Reshaping an antibody Fv against a bacterial glycosyltransferase

The starting design was an antibody Fv that sat on a loop-rich face of a glycosyltransferase family 2 protein from Enterobacterales, possibly a single domain of it. Every structure here was predicted, and every binding outcome was inferred from those predictions rather than measured.

The target sequence: MDELKYPLVSIIMPAYNSQYTIKDTIQSVLKQTYPNWELLITDDLSSDSTPKIIKKFAAQDPRIKLYSNPLNSGASVSRNNSLKNANGEFIA

The starting Fv: VH: EVKLQESGPGLVAPSQSLSITCTVSGFSLTKYAVNWVRQPPGKGLEWLGMISSEGDTYYNSALKSRLSISKDNSKSQVFLKMNSLQTDDTARYYCARIARSSPPIGMLYWGQGTSVTVSS VL: DIELTQSPASLAVSLGQRATISCRASKSLPFTPNTLVFWYQQKPGQPPKLLIYLASFQASGVPDRFWGSGSGTDFTLNIHPVEEEDAATYYCQHQLGHIITFGAGTKLEIK

Predicted complex (target, then binder):
């Protein structure tokens, strides 16, 4: 345990047709004072600008990752897809 | 114990290609990204590129046309190739592992570096 | 592309005093707190050592006398009190997406 002092937290986030709110939601994670996190967002085949907005953040910050469902599958499937890719010792 | 060790040719003629191998132990290349960084004698650090745990590569835009990074996960080796060497490519070349498996930030573990001289 | 300007290029500091090293980005760096800025120490003949990650967090085993701060375009590394073993060159580093940029370095000497 000679890496960083703070354990990695994986933040699981489903997203669906949230173009007006997703930016603020991502920014609330970015404002966390806890240093070591990853944000794993699964887009449930949104029809609006939701995935474009998420991609813009992910392009600037490697802590943010976007995953996509091939068919609209709901929040539980989206959370499970993000969870499958989690690397943290803790899930939020 | 995490270790990285660079191995390269030492001396290379101008216009030739450079190949350097980073041999790693104590961690899996399927879980951690590795960066390449060089340092000319008496000068600062210059990032060359990175290969992610998934195998995606990212390069310093000024050098991208001459660089290639690849790896062999089963041999625990990362490879740097640079074409069309000039004398100002003379430097110590390092490989470095990211701090955690995710996200790919912070270079916590470094090799000792290998010296490469480009001279006729 | 983000350029990082470190200042000063070198400084000499007496034992026990404070050393302050600046790193200025050519564009405002987003994501406060925990901006993707890192500080490294390098002694002659050695590879760089990570001191500070995410602008203000000490890496494991780094003494509390090293601390970072800053946001936007201006970041600092502070060393107080300065000790003999702190003679080294210090580099700031930023990451935008997967692209990494280093500052030119600041040499600290103990007088």
């Amino acid at each position: 345990m000679d890496e960083l002092k703070y354990p990695l937290v994986s933040i699981i986030m489903p997203a669906y047709n949230s173009q007006y709110t997703i930016k603020d939601t991502i920014q609330s994670v970015l404002k966390q004072t806890y240093p070591n996190w990853e944000l794993l967002i699964t887009d449930d085949l949104s029809s609006d600008s939701t995935p474009k907005i998420i991609k813009k953040f992910a392009a600037q910050d490697p802590r943010i990752k976007l995953y996509s469902n091939p068919l609209n599958s709901g929040a539980s499937v989206s959370r499970n897809n993000s969870l499958k890719n989690a690397n943290g010792e803790f899930i939020a | 114990e995490v270790k990285l060790q660079e191995s390269g040719p030492g001396l290379v003629a101008p216009s030739q290609s450079l190949s350097i191998t980073c041999t790693v132990s104590g961690f899996s290349l399927t879980k951690y990204a590795v960066n390449w960084v060089r340092q000319p004698p008496g000068k600062g650090l210059e990032w060359l590129g990175m290969i992610s745990s998934e195998g995606d590569t990212y390069y310093n835009s000024a050098l991208k046309s001459r660089l290639s990074i690849s790896k062999d996960n089963s041999k625990s080796q990362v490879f740097l190739k640079m074409n069309s060497l000039q004398t100002d490519d003379t430097a110590r070349y390092y490989c470095a592992r990211i701090a955690r498996s995710s996200p790919p930030i912070g270079m916590l573990y470094w090799g000792q570096g290998t010296s490469v001289t480009v001279s006729s | 592309d983000i350029e990082l300007t470190q200042s000063p290029a070198s400084l000499a500091v007496s034992l026990g005093q404070r050393a302050t090293i600046s790193c200025r980005a050519s564009k405002s760096l987003p994501f406060t707190p925990n901006t993707l800025v890192f500080w490294y120490q390098q002694k002659p003949g050695q590879p760089p050592k990570l001191l500070i990650y995410l602008a203000s967090f000490q890496a494991s085993g780094v003494p509390d006398r090293f601390w970072g701060s800053g946001s936007g375009t201006d970041f600092t590394l502070n060393i107080h009190p300065v000790e003999e073993e702190d003679a080294a060159t210090y580099y700031c580093q930023h990451q935008l997406g997967h692209i990494i940029t280093f500052g030119a370095g600041t040499k600290l000497e103990i007088k």

Binder residues carry H: or L: for the heavy or light chain, target residues have no prefix, and numbering is sequential along each chain. CDR-H3 stretched from the target's N-terminal loop, around L4, to E38, P62 and R63. CDR-L1 and CDR-L3 met the helix ending at Q60 and the loop after it, while CDR-L2 lay against Y6 and P35. Each round altered the best design so far, the parent sequence, and was compared with it.

We began with L:Q58L in CDR-L2, where the glutamine only grazed K5. Predicted affinity was about the same, and the parent sequence stayed. The leucine just brushed M1, so one marginal contact had replaced another.

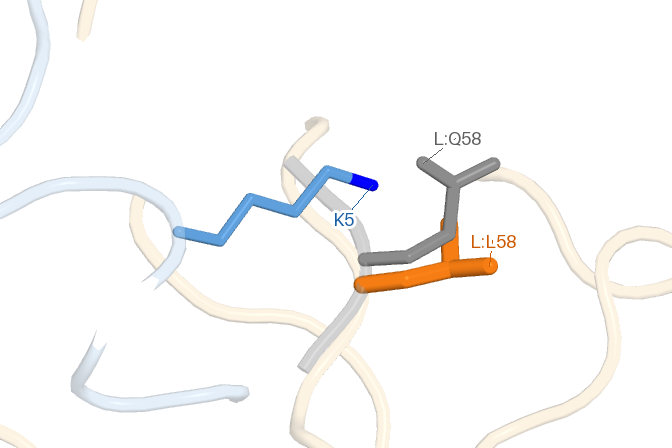
L:Q58L beside K5, with the old side chain in gray, the new one in orange and the target's residues in blue. These views use one predicted model apiece and draw its polar contacts as dashes; some don't hold up in repeat predictions, and the text doesn't count them.

Round two made L:H98Y in CDR-L3, where the histidine rested on P62. The replacement was predicted to boost binding and entered the parent sequence. Tyrosine kept that contact, although L:F31 left D61. Aromatic faces pair well with proline rings, and tyrosine may have covered this one better.

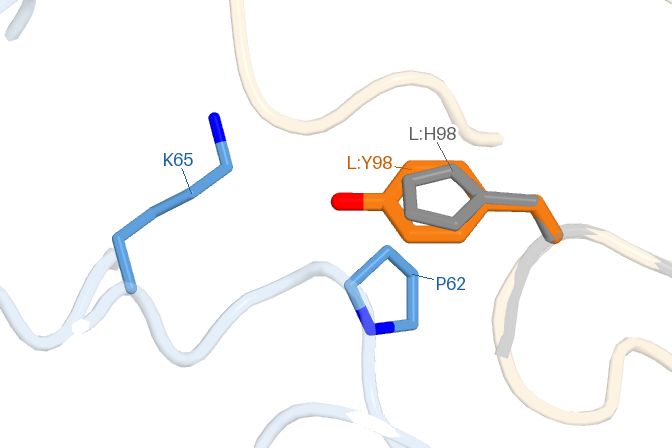
L:H98Y with P62 and K65.

Next door came L:G97K, at a glycine whose backbone hydrogen-bonded to that of Q60. Predicted affinity was far lower, and the glycine stayed. The complex could no longer be modelled with confidence, so the lysine's contacts are unknown. Such a close backbone approach may leave no room for a long side chain.

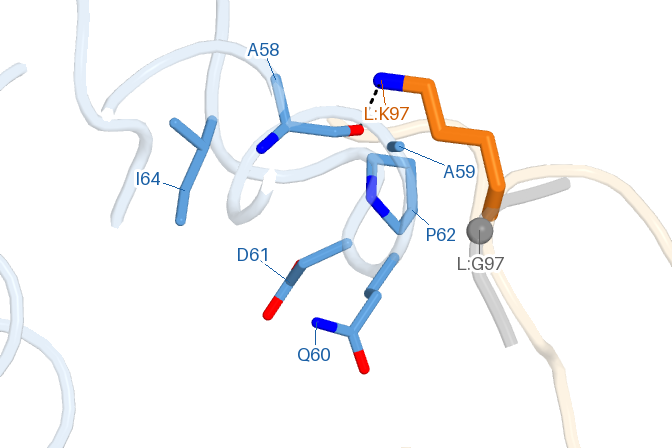
L:G97K with the target stretch from A58 to P62, and I64.

Round four turned to CDR-H3 with H:A99P, where the alanine lay against L4. The predicted effect was negative, and the replacement was dropped. Proline only skimmed D2 and E3, while neighboring H:R100 lost L4, P7 and its hydrogen bond to the Y6 backbone. Proline's rigid ring probably shifted how this loop met the N-terminus.

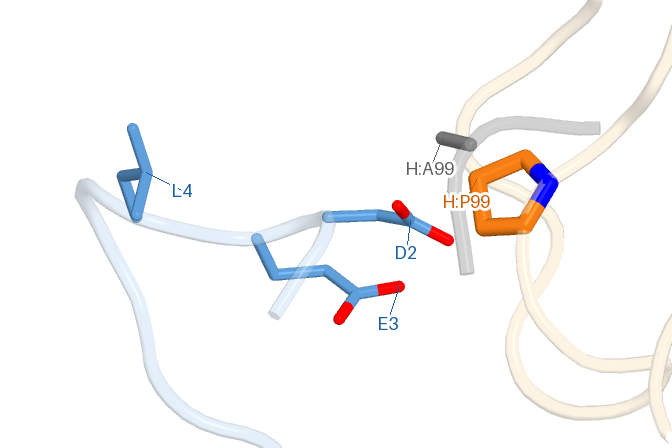
H:A99P with D2, E3 and L4.

Further along, H:S102Y replaced a serine that hydrogen-bonded to E38 and touched N87. The variant scored below the parent sequence and was set aside. Tyrosine pressed against E38, K65 and N87 and bonded to the P62 backbone, and H:E54 gained a salt bridge with K65. But the E38 hydrogen bond was gone, and H:R100 left P7. A small hydroxyl donor seemed to suit this acidic spot better than a broad ring.

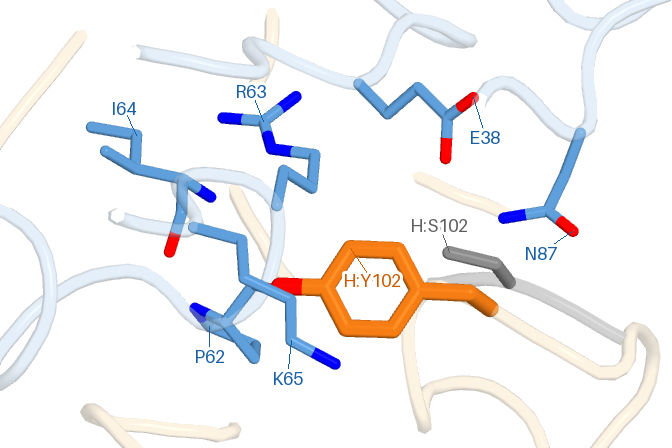
H:S102Y with E38, P62, K65 and N87 among the nearby residues.

Round six tried L:Y98W at the tyrosine lying on P62. It was predicted to diminish binding, so tyrosine remained. Tryptophan sat on P62 too, and the contacts do not explain the difference. Its larger ring system may simply have fitted less well.

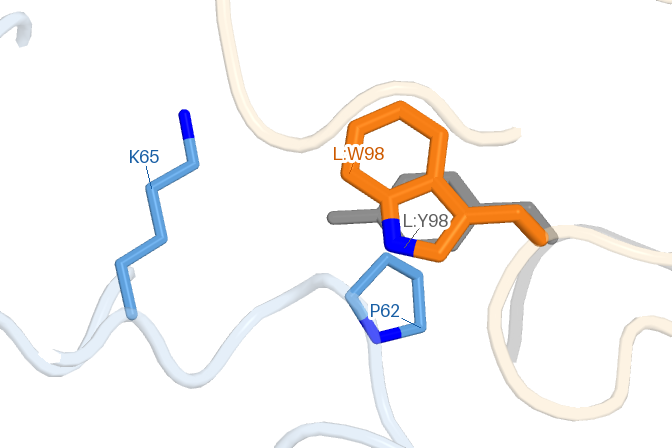
L:Y98W with P62 and K65.

Then came H:S101K, at a CDR-H3 serine that was scarcely in contact with N87. It was predicted to be tolerated, without gain, and was not kept. Lysine touched N87 just as faintly, its charge apparently finding no partner.

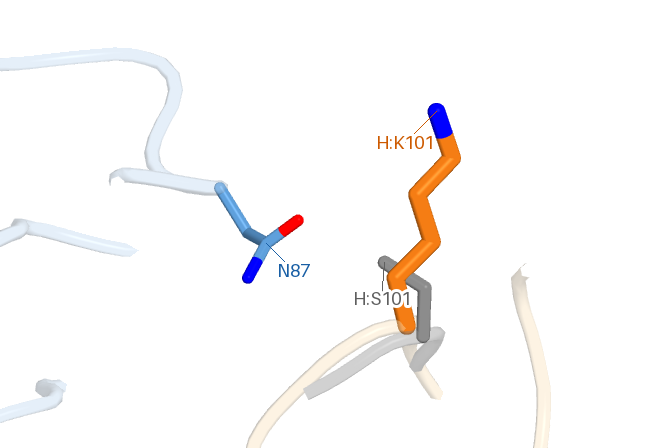
H:S101K beside N87.

Round eight combined H:R100Y with L:T32K in CDR-L1. The arginine lay along L4, P7 and L8 and bonded to the Y6 backbone, while the threonine grazed R63. The pair scored about level with the parent sequence, and neither was retained. Tyrosine bonded to the L4 and Y6 backbones and leaned on L4, L8 and N36, whereas lysine made no lasting contact. Elsewhere, H:Y109 lost a hydrogen bond to E3, and L:L36 left R63. Arginine looked replaceable, although opposing effects could have cancelled.

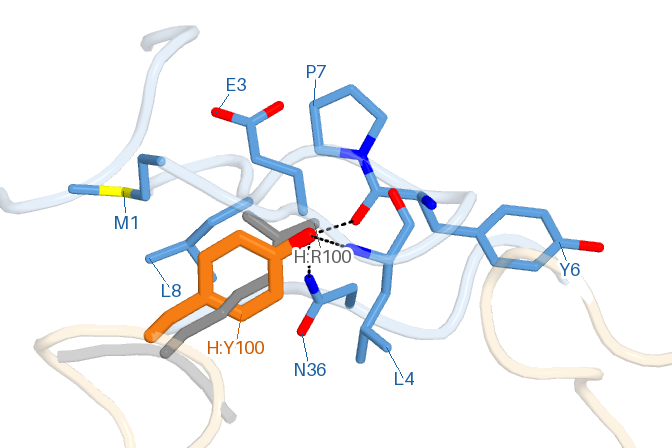
H:R100Y with the N-terminal residues around L4, Y6 and L8, and N36.

In round nine, H:P104V replaced a CDR-H3 proline resting on P62. Predicted affinity hardly moved, and proline stayed. Valine only brushed P62 and L:L36 left R63, but H:R100 reached D2 and L:F31 reached K23. The gains may have offset the losses.

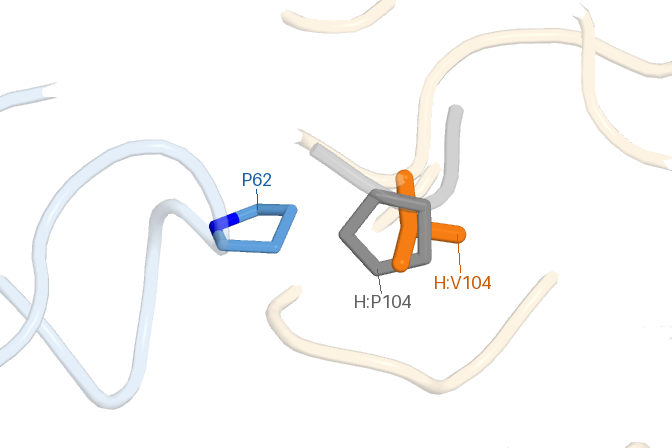
H:P104V beside P62.

Round ten made H:I98T at the base of CDR-H3, where the isoleucine had no consistent target contact. This was predicted to be damaging and was discarded. Threonine had none either, yet H:R100 gave up P7 and bonded to N36. Perhaps the hydrophobic isoleucine supported the loop from behind.

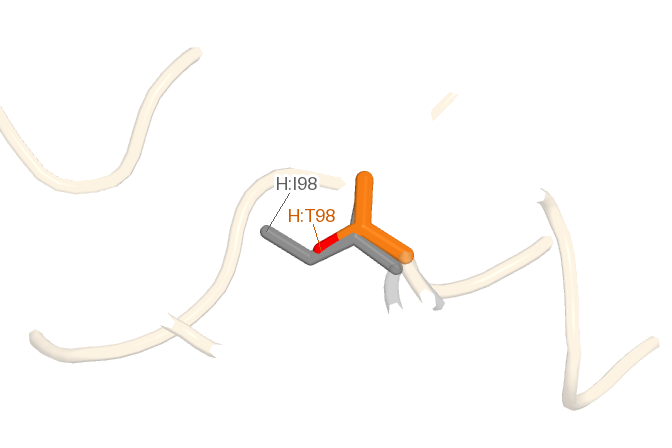
H:I98T, with no target residue close enough to be drawn.

Back in CDR-L2, L:A59G removed a methyl group from a residue that skimmed E3 and L4. The predicted effect was neutral, leaving the parent sequence as it was. Glycine still grazed L4, and the methyl had probably contributed little.

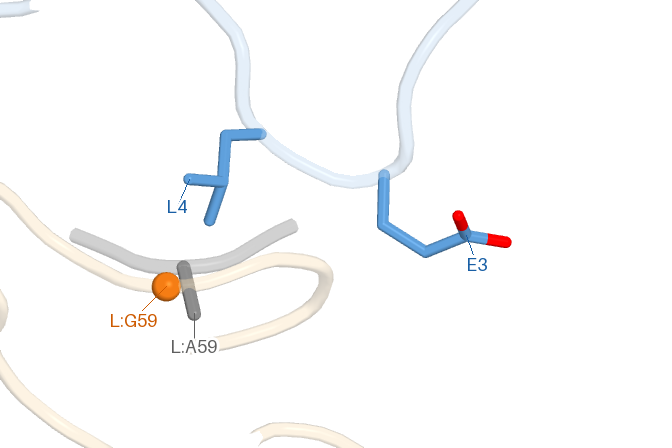
L:A59G with E3 and L4.

Round twelve put L:Y98D at the tyrosine covering P62. Predicted affinity was lower, and tyrosine again stayed. Aspartate hardly reached P62, though H:I105 moved onto it and L:F31 regained D61. With histidine, tryptophan and aspartate all behind tyrosine, this position seemed to want a ring of a particular size.

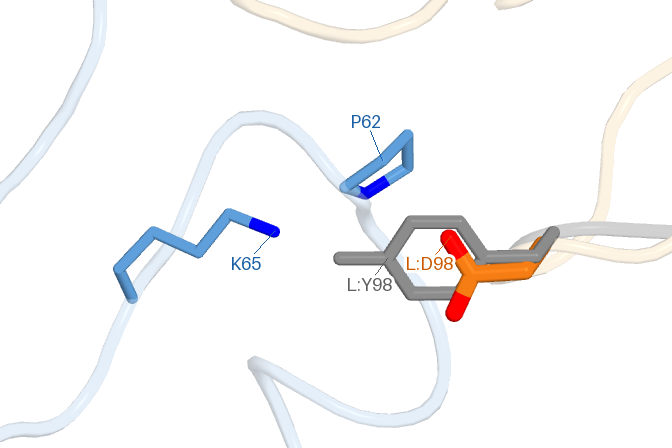
L:Y98D with P62 and K65.

Round thirteen made L:P33D in CDR-L1, where the proline by now only brushed L30. It was predicted to be advantageous and was carried forward. Aspartate settled against L30 and formed a salt bridge with R63, despite lying near the like charge of D61. Meanwhile H:I105 gained P62, L:L29 gained Q60, and the L:F31 backbone bonded to Q60. The charge pair probably helped, and removing proline may have let the loop seat more closely.

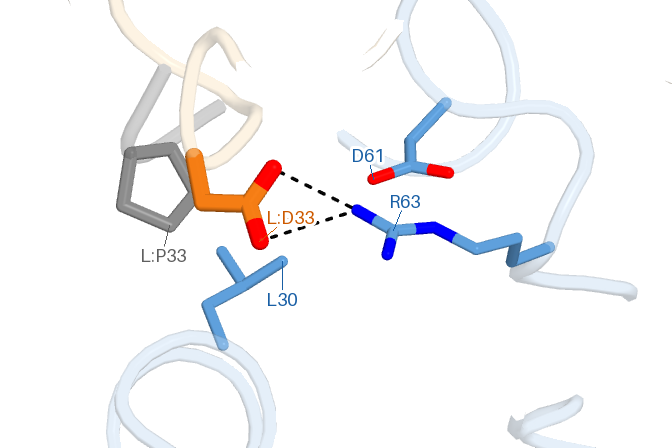
L:P33D with L30, D61 and R63.

Round fourteen paired H:R100Q with L:T35K in CDR-L1. The arginine now formed a salt bridge with D2, alongside its contacts with L4, Y6, P7 and L8, and the threonine grazed R63. The predicted effect was positive, and both replacements joined the parent sequence. Glutamine lay against D2 and L4 and hydrogen-bonded to N36, lysine held no stable contact, and L:L54 reached R63. The D2 salt bridge was evidently dispensable in this setting, but neither replacement was tested alone, so the credit cannot be divided.

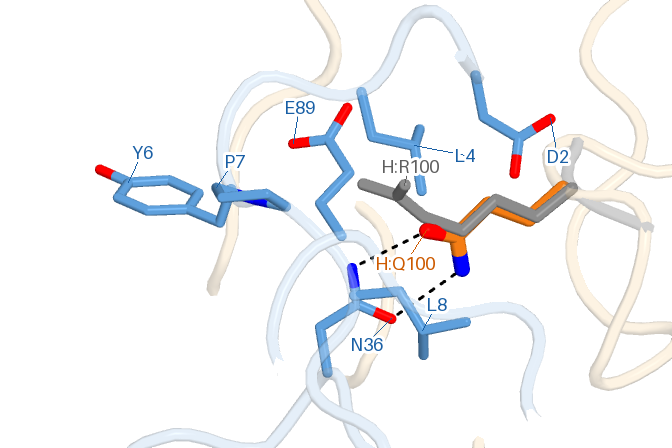
H:R100Q with D2, L4, Y6, P7, L8, N36 and E89.

Next was L:L36Y, at a CDR-L1 leucine nestled against D61, P62 and R63. It was predicted to diminish binding sharply and was rejected. Tyrosine kept those contacts and added hydrogen bonds to D61 and R63, while L:L54 lost R63. The contacts alone do not explain so large a drop. The ring may have crowded the loop, or buried polar groups at a cost the new bonds did not repay.

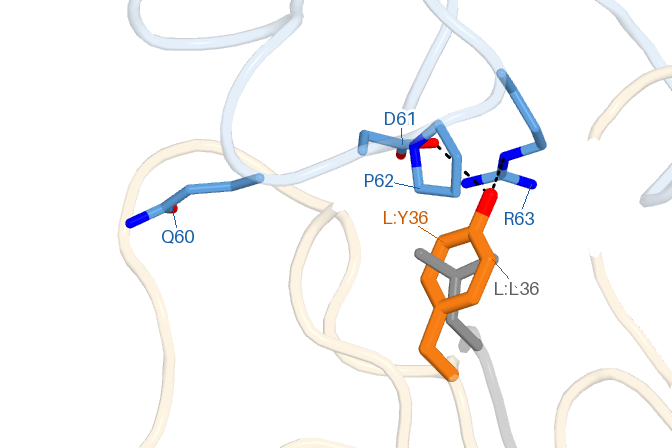
L:L36Y with Q60, D61, P62 and R63.

Round sixteen joined L:L29Y in CDR-L1 with L:A59V in CDR-L2. The leucine touched Q60, and the alanine by now had no regular contact. Predicted affinity was essentially unchanged, and neither was kept. Tyrosine also leaned on Q60, valine skimmed E3, L4 and K5, and L:L54 left R63. The added bulk seemed to find little new to hold.

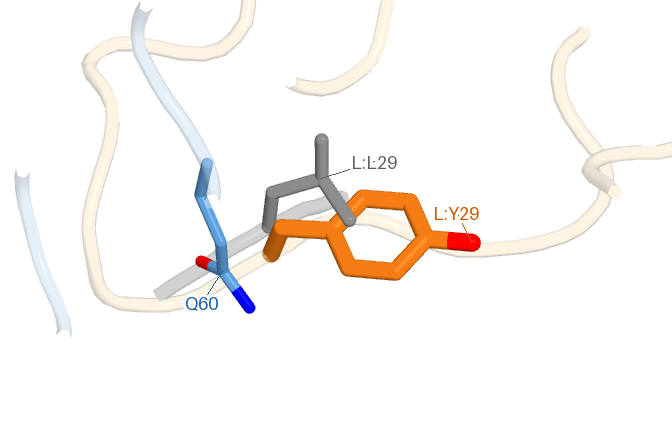
L:L29Y beside Q60.

Round seventeen tried L:F31L in CDR-L1, where phenylalanine lay on K56, F57 and Q60 and bonded to Q60 through its backbone. The replacement was predicted to be tolerated but no better, so phenylalanine stayed. Leucine preserved all of these interactions. Elsewhere L:F57 gained Y34, while L:L29, L:T32 and L:L54 lost their holds on Q60, D61 and R63, respectively. This helical patch appeared to accept either hydrophobic side chain.

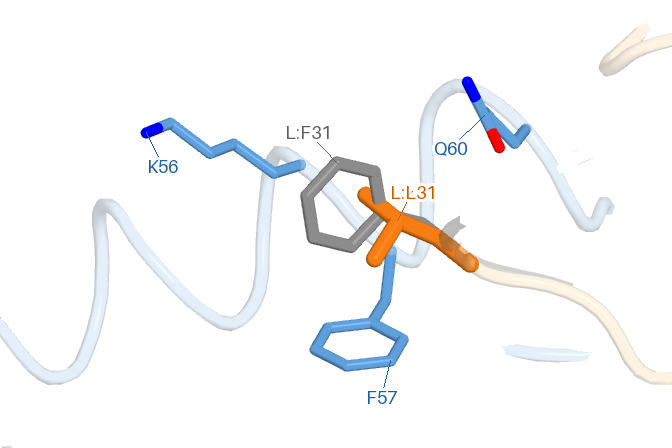
L:F31L with K56, F57 and Q60.

The best design overall came from round fourteen and carried L:H98Y, L:P33D, H:R100Q and L:T35K. Its predicted affinity was far higher than the starting design's, and its interface was modelled with confidence.

The final Fv: VH: EVKLQESGPGLVAPSQSLSITCTVSGFSLTKYAVNWVRQPPGKGLEWLGMISSEGDTYYNSALKSRLSISKDNSKSQVFLKMNSLQTDDTARYYCARIAQSSPPIGMLYWGQGTSVTVSS VL: DIELTQSPASLAVSLGQRATISCRASKSLPFTDNKLVFWYQQKPGQPPKLLIYLASFQASGVPDRFWGSGSGTDFTLNIHPVEEEDAATYYCQHQLGYIITFGAGTKLEIK

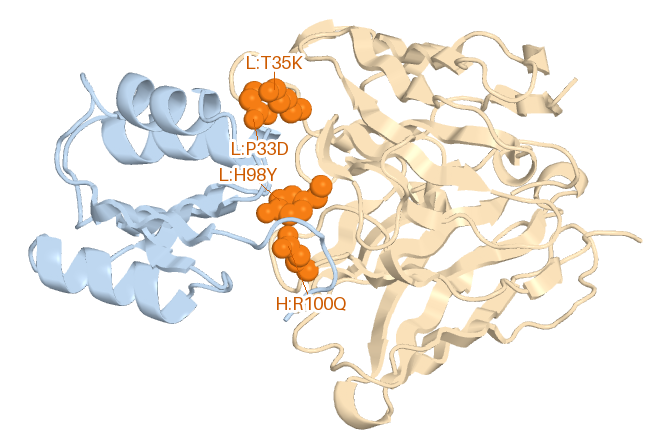
The whole final complex, with the target in pale blue, the binder in pale orange and the side chains that differ from the start as orange spheres.

So what does this target want? The predictions favor a close fit around Q60 to R63: glycine at L:97 for the backbone hydrogen bond, tyrosine at L:98 over P62, leucine at L:36 against the loop, and aspartate at L:33 facing R63. On the adjoining helix, either phenylalanine or leucine serves at L:31. In CDR-H3 they favor alanine at H:99 against L4, a small hydrogen-bonding serine at H:102 for E38, and hydrophobic isoleucine at H:98. Glutamine at H:100, reaching N36, is favored with the caveat that it was only seen alongside lysine at L:35.

The predictions argue against a long side chain at L:97, tyrosine at L:36 or H:102, tryptophan or aspartate at L:98, proline at H:99 and threonine at H:98. Replacements at L:58, L:59 and H:101 made little predicted difference. Around this target's loops, the models favor side chains sized to the site, even over larger ones that make more contacts.